Fitting a helical minibinder to a CheW-like domain

The target is a CheW-like domain-containing protein from Desulfobulbus oralis, and the binder is a 69-residue minibinder built from three helices. CheW-like domains are best known from bacterial chemotaxis signalling, where they help link receptors to a kinase.

The site poses a mixed chemical problem. Much of it is greasy: a loop carries P43, F44 and P46, and neighbouring strands offer Y52, L54, V59 and P61. Yet the loop's backbone also has polar groups that need hydrogen-bonding partners, and charged residues (K38, D57, E96) sit around the greasy area. A good binder has to cover the oily parts without burying unpaired polar groups, and has to place its own charges sensibly. Every structure and outcome below is a model's prediction; none has been tested in the laboratory.

Target sequence: MRGRFFLLPLETGHQDGEDWSCLFTLTQVVEVVGRSTKVYPVPFSPACLPGYILRWDTVIPVVDVERLCGWVKASNVRMRQMLVIRTGQSAAAGGEFARLAIACTGNVSTFTLGEREAGLPVEALEAPEGFDGHGLARGFFRVHGRRVVLMDFDALAQGLVHIPAGQRMRGGSPPVRGVSAE

Starting binder sequence: MSEKEVKEILKEILELLKEIKELIKNGKDDEAYIFMAYAKIYHLLQELLKEHPELAKEVRKEFEEILKE

In the starting design, helix 1 lays L17 and K21 against the target's F44. Helix 2 supplies most of the contacts, including F35, Y38, Y42, Q46 and L49. Helix 3 adds P53, R60, F63, I66 and L67. Each round below makes one or two swaps in the parent sequence, which is the best design so far. It is worth guessing each result before reading on.

Round one pairs Q46→Y in helix 2 with P53→R in helix 3. Predicted affinity is much lower, and the parent sequence stays. In the parent, the side chain of Q46 hydrogen-bonds to the backbone of the target's V59 and rests against T58 and V59, while P53 touches the target's D57. With both swaps, the model no longer finds a placement it trusts. A likely factor is that the bulkier tyrosine does not fit where glutamine did, but the arginine changed too, so the blame cannot be divided.

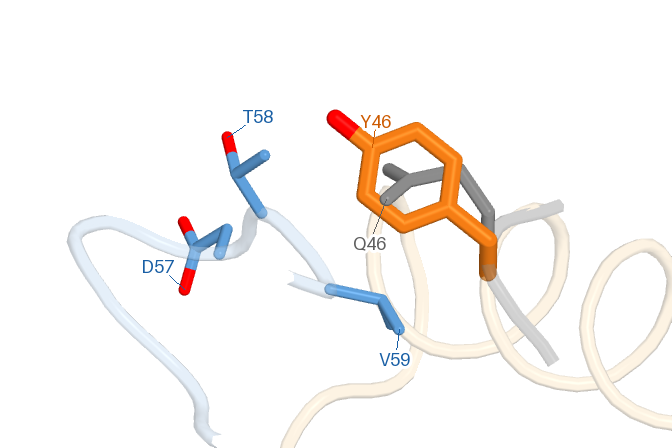
Close-up of Q46→Y near the target's D57, T58 and V59, with the old side chain in gray, the new one in orange and the target's residues in blue. In every panel, a dashed line is a polar contact in that particular model; the discussion ignores those that don't recur across predictions.

Round two combines F35→Y in helix 2 with R60→G in helix 3. The variant is predicted to bind worse, so the parent sequence is kept. F35 had been lying against the target's P46 and I163; Y35 keeps I163, picks up V161 and loses P46. At position 60, glycine has no side chain to cover the target's Y40 as arginine did. New contacts from I20 and I24 to F44, and from L49 to Y52, do not make up the difference. The added hydroxyl may sit poorly among greasy neighbours, though the loss at position 60 could matter as much.

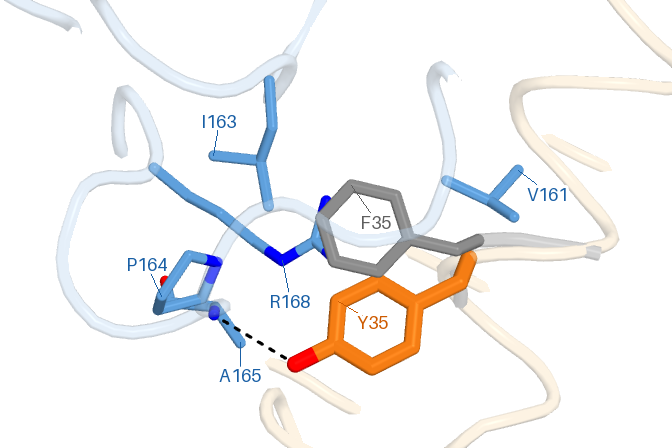
Close-up of F35→Y with the target's V161, I163, P164, A165 and R168.

Round three makes L17→E in helix 1 and F35→M in helix 2. Together they are predicted to destabilize the complex badly, and the parent sequence does not change. L17 had packed against the target's P43 and F44, and F35 against P46 and I163. Now there is no reliable placement from which to read new contacts. A charged glutamate is an unlikely partner for a proline and a phenylalanine, which probably contributes, but methionine's share is unknown.

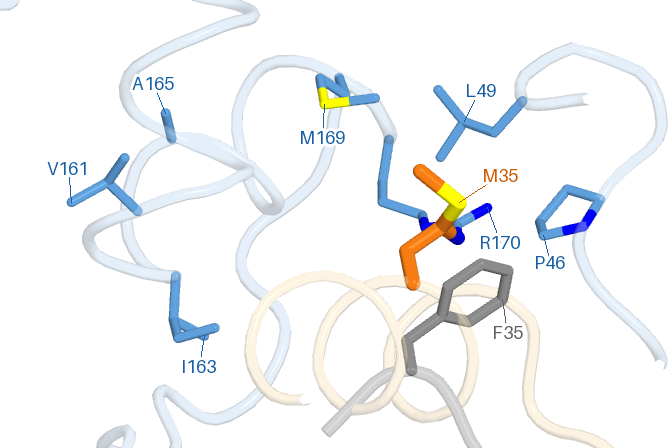
Close-up of F35→M with the target's P46, L49, V161, I163, A165, M169 and R170.

Round four tests L17→R in helix 1 alongside L45→I in helix 2. Predicted affinity is again much lower, and the parent sequence carries on. The parent's L17 covers P43 and F44, while L45 touches the target's Y52; the variant has no trustworthy placement. Here the charge at position 17 is positive where the previous round's was negative, and both designs fail in the model. That fits a greasy spot that disfavors charge of either sign, although each test came with a second swap.

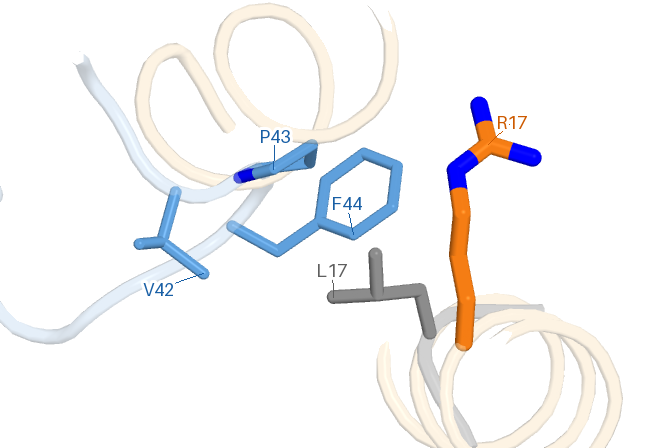
Close-up of L17→R with the target's V42, P43 and F44.

Round five brings L49→I in helix 2 and R60→G in helix 3. The pair is computed to be unfavorable, and the parent sequence remains. I49 still meets the target's V59 but loses L54, and the binder's placement shifts. G60 now hydrogen-bonds to Y52 through its own backbone, A56 reaches L54, F63 reaches Y52, and E64 forms a salt bridge with K38. Q46, however, no longer packs against V59. Isoleucine is as greasy as leucine but shaped differently, which may explain the poorer fit; the lost arginine side chain may matter too.

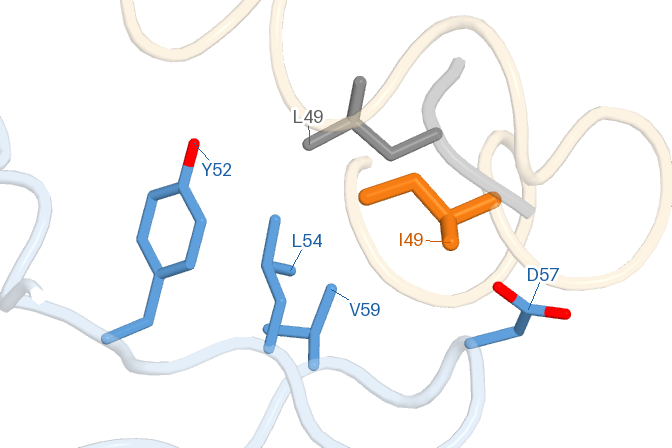
Close-up of L49→I with the target's Y52, L54, D57 and V59.

Round six puts F35→K and L49→N together, both in helix 2. The result is predicted to bind worse, and the parent sequence holds its place. K35 lies against the target's P46, L49 and M169 but leaves I163. N49 has no lasting contact, where the parent's L49 had touched L54 and V59. The binder also shifts, and Y38 comes away from F44. Both swaps put polar side chains where greasy ones had been, a plausible reason for the drop.

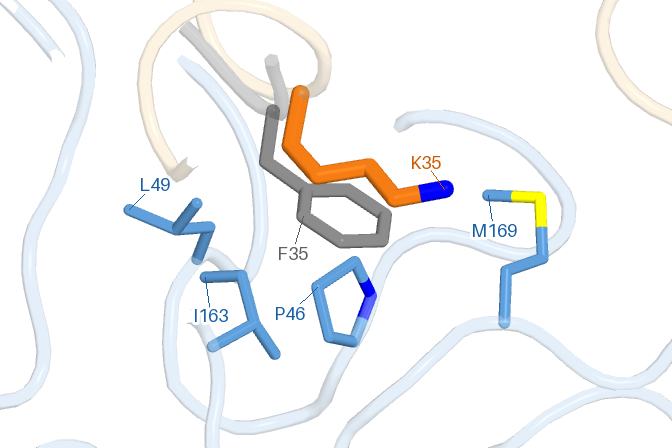
Close-up of F35→K with the target's P46, L49, I163 and M169.

Round seven tries Y42→L and K50→I, again both in helix 2. Predicted affinity is lower, and the parent sequence stays in use. Y42 had packed against the target's V42, Y52, P61 and F97, with its side chain hydrogen-bonded to the backbone of G51. L42 keeps Y52, P61 and F97 but gives up V42 and the hydrogen bond. Position 50 has only slight contact with the target before and after. The binder shifts as well. Losing the aromatic ring is a reasonable suspect.

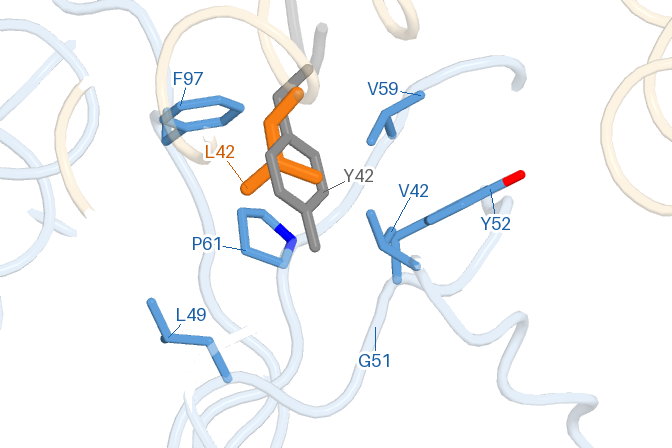
Close-up of Y42→L with the target's V42, L49, G51, Y52, V59, P61 and F97.

Round eight makes Y38→Q and I41→V in helix 2. The variant is predicted to bind worse, and the parent sequence is retained. Y38 does two jobs: it packs against the target's V42, F44, S45 and P46, and its side chain hydrogen-bonds to the backbone of P43, F44 and S45. Q38 keeps only the hydrogen bond to F44. Position 41 brushes V42 either way, so suspicion falls mainly on position 38, where glutamine can hydrogen-bond but lacks the ring that covers the loop.

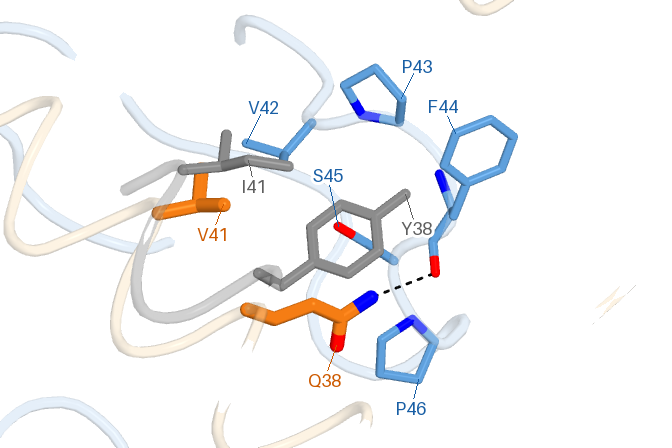
Close-up of Y38→Q and I41→V with the target's V42, P43, F44, S45 and P46.

Round nine returns to the same position with Y38→W, joined by R60→M in helix 3. This pair is computed to be unfavorable, and the parent sequence continues. W38 packs against V42 and P43 and hydrogen-bonds to the backbone of P43, but the other links to the loop are gone. M60 finds no steady partner. As the binder shifts, L17 leaves P43, L45 leaves Y52, and Y42 loses its hydrogen bond to G51, while I24 gains F44 and A39 gains F97. Tryptophan has a ring but is larger than tyrosine, and that may be too much for this spot.

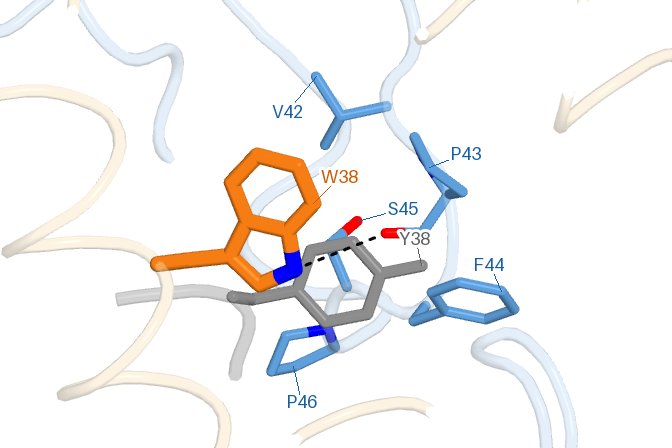
Close-up of Y38→W with the target's V42, P43, F44, S45 and P46.

Round ten swaps I20→V in helix 1 and L67→E in helix 3. Predicted affinity is higher, and this design becomes the parent sequence. The contacts say little about why. V20, like I20, only grazes F44, and E67 still lies against P43. Elsewhere A39 gains F97 and Y38 loses F44. Perhaps position 67 is exposed enough for a charged side chain to be comfortable, but the contacts do not establish that, and neither swap can be credited alone.

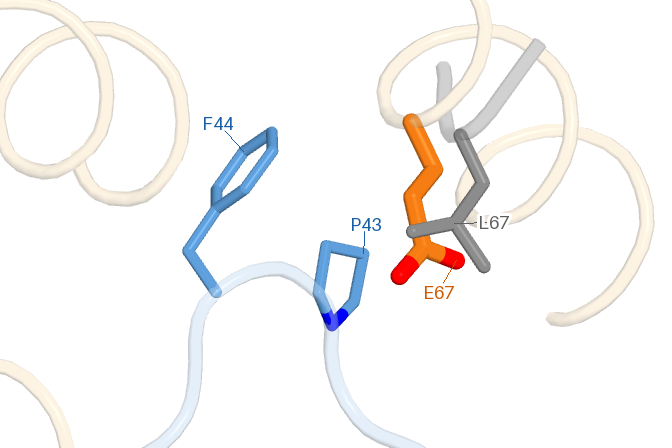
Close-up of L67→E with the target's P43 and F44.

Round eleven applies D29→T, in a loop, and F63→Y, in helix 3. Predicted affinity is much lower, and the round-ten design remains the parent sequence. D29 had no steady contact with the target, while F63 packed against V42 and P43. The variant has no dependable placement. A hydroxyl added at a greasy contact could be the trouble, though the loop swap cannot be ruled out.

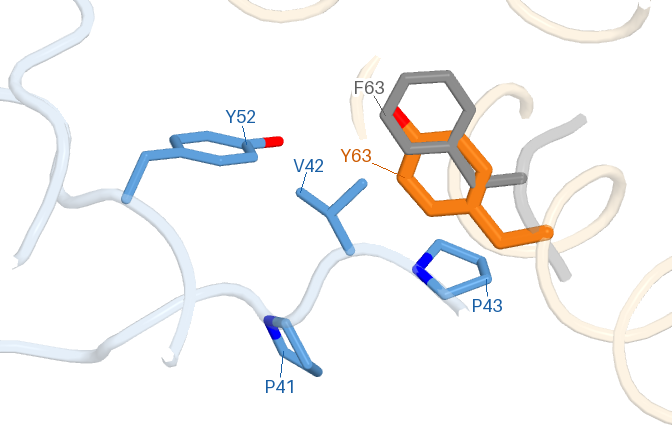
Close-up of F63→Y with the target's P41, V42, P43 and Y52.

Round twelve joins L45→F in helix 2 with P53→A in helix 3. Together they are predicted to destabilize the complex strongly, and the parent sequence is unchanged. F45 touches the same target residues as L45 did, Y52 and V59, but A53 loses the target's D57. The binder shifts and L49 leaves V59. H43 gains a hydrogen bond to E96, and E64 and E67 reach P41. The larger ring may push on its surroundings, but the listed contacts alone do not account for so large a drop.

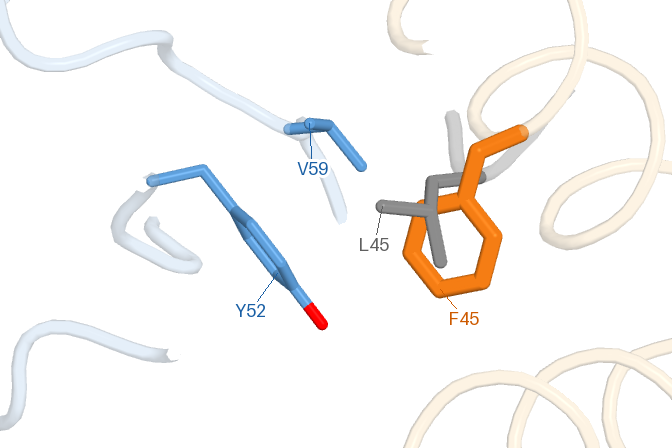
Close-up of L45→F with the target's Y52 and V59.

Round thirteen changes two helix 3 positions, R60→F and F63→V. The variant is predicted to bind much worse, and the parent sequence persists. R60 had covered Y40, and F63 had packed against V42 and P43. No reliable placement emerges. Valine is much smaller than phenylalanine and may leave the site underfilled, but F60 could also be disruptive.

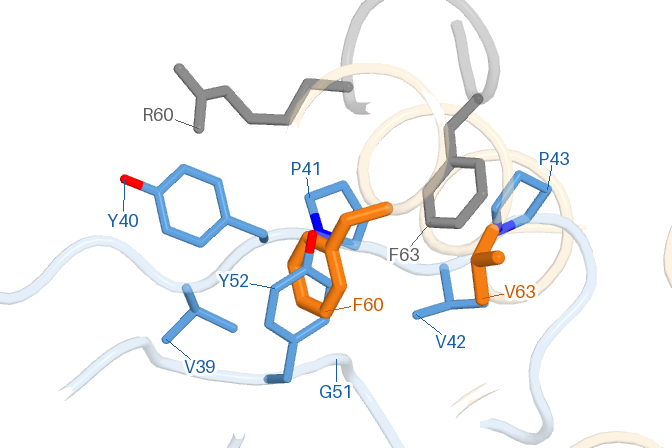
Close-up of R60→F and F63→V with the target's V39, Y40, P41, V42, P43, G51 and Y52.

Round fourteen introduces K21→R in helix 1 and A39→G in helix 2. The pair is predicted to stabilize the complex, and this version becomes the parent sequence. R21 lies against F44 just as K21 did. A39 had touched F97 and L160; G39 gives up that packing and instead forms a backbone-to-backbone hydrogen bond with L160. With no side chain in the way, glycine may let the two backbones come close, but the arginine arrived at the same time.

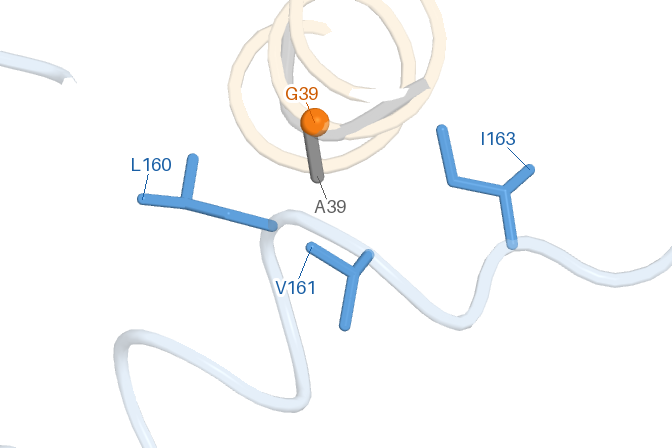
Close-up of A39→G with the target's L160, V161 and I163.

Round fifteen makes K50→M in helix 2 and V59→F in helix 3. Predicted affinity is lower, and the round-fourteen design stays as the parent sequence. Neither new side chain holds a steady contact, and the binder shifts. P53 loses the target's D57, and F63 loses V42. In exchange, F35 reaches L160, Y42 reaches the target's V59, and the side chain of Q46 hydrogen-bonds to the backbone of the target's D57. Adding greasy bulk that finds no partner may be what costs here.

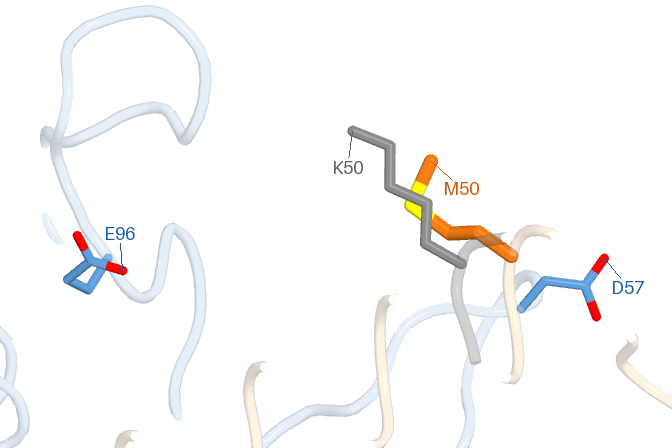
Close-up of K50→M with the target's D57 and E96.

Round sixteen pairs Y42→F in helix 2 with K57→D in helix 3. The variant is predicted to bind better and becomes the parent sequence. F42 gives up the hydrogen bond to G51 and the contact with V42, but packs against G51, Y52, P61 and F97. The binder's new D57 forms a salt bridge with the target's K38, where K57 had no steady partner. E31 also gains a hydrogen bond to H134, Q46 one to the backbone of the target's D57, and L49 a contact with Y52. F35 loses L68, and R60 loses Y40. Opposite charges meeting at K38 offer a plausible reason, but the ring swap may contribute.

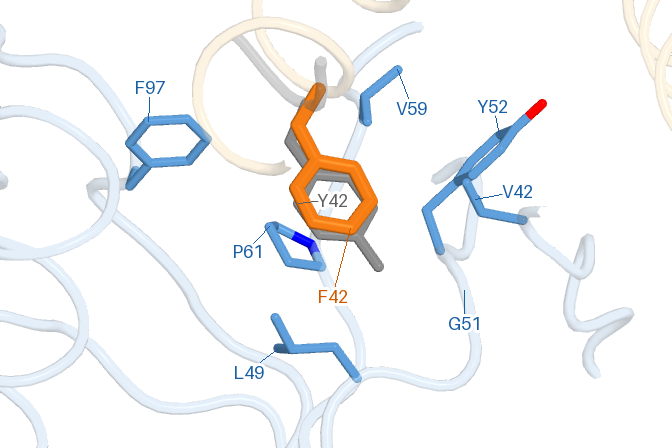
Close-up of Y42→F with the target's V42, L49, G51, Y52, V59, P61 and F97.

Round seventeen sets R21→K in helix 1 beside R60→E in helix 3. Predicted affinity is essentially unchanged, so the parent sequence is kept. K21 packs against F44 as R21 did. R60 had sat near K38, like charge beside like; E60 forms a salt bridge with K38 and packs against Y40 and P41. I66, however, loses F44. With the binder's D57 already paired to K38, a second acid there may add little.

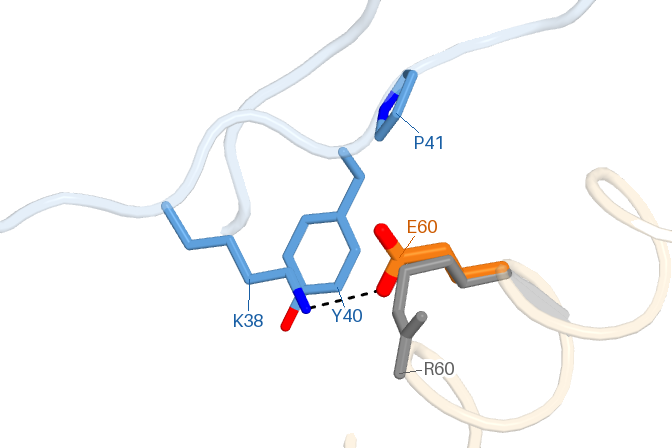
Close-up of R60→E with the target's K38, Y40 and P41.

The overall best is the round-sixteen design, whose predicted affinity is much higher than that of the starting design. It carries I20→V, K21→R, A39→G, Y42→F, K57→D and L67→E.

Final binder sequence: MSEKEVKEILKEILELLKEVRELIKNGKDDEAYIFMAYGKIFHLLQELLKEHPELADEVRKEFEEIEKE

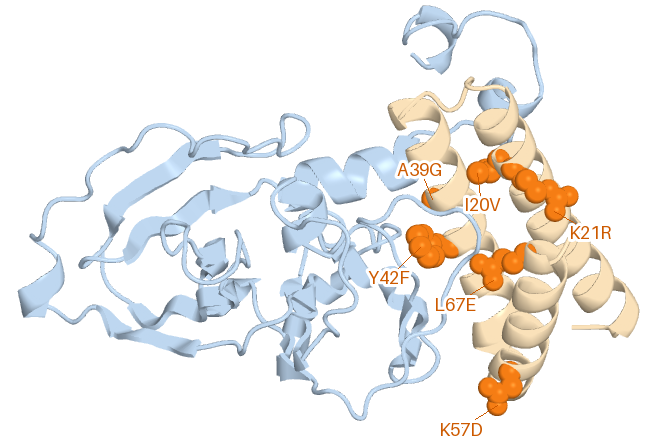
The whole final complex, with the target in pale blue, the binder in pale orange and the side chains that differ from the start shown as orange spheres.

What does this target want from a binder? The predictions favor a greasy core held by helix 2 and flanked by the other two helices. At position 17, leucine suits P43 and F44, and both charged replacements coincide with a collapse of the predicted complex. At position 35, phenylalanine outlasts tyrosine, methionine and lysine. At 45 and 49, leucine outlasts every alternative tried, even other greasy side chains, so shape seems to count as well as oiliness. At 63, phenylalanine is favored over tyrosine and valine. Most of these swaps came in pairs, so these are preferences, not proofs.

Two positions in helix 2 call for more specific chemistry. Position 38 favors tyrosine, which both covers the loop and hydrogen-bonds to its backbone; glutamine and tryptophan each keep only part of that. Position 42 appears to want an aromatic ring, with phenylalanine serving at least as well as tyrosine in the tested pair, and leucine doing worse. Q46 and P53 are also best left alone on this evidence, and glycine at 39 is compatible with a close backbone contact to L160.

Charge belongs at the edge. An acid at position 57 can pair with K38, while one at 60 can do the same without a further predicted gain. Glutamate is tolerated at 67 beside P43. What the predictions advise against is charge at position 17, polar groups in the greasy core, and extra bulk with no partner waiting for it.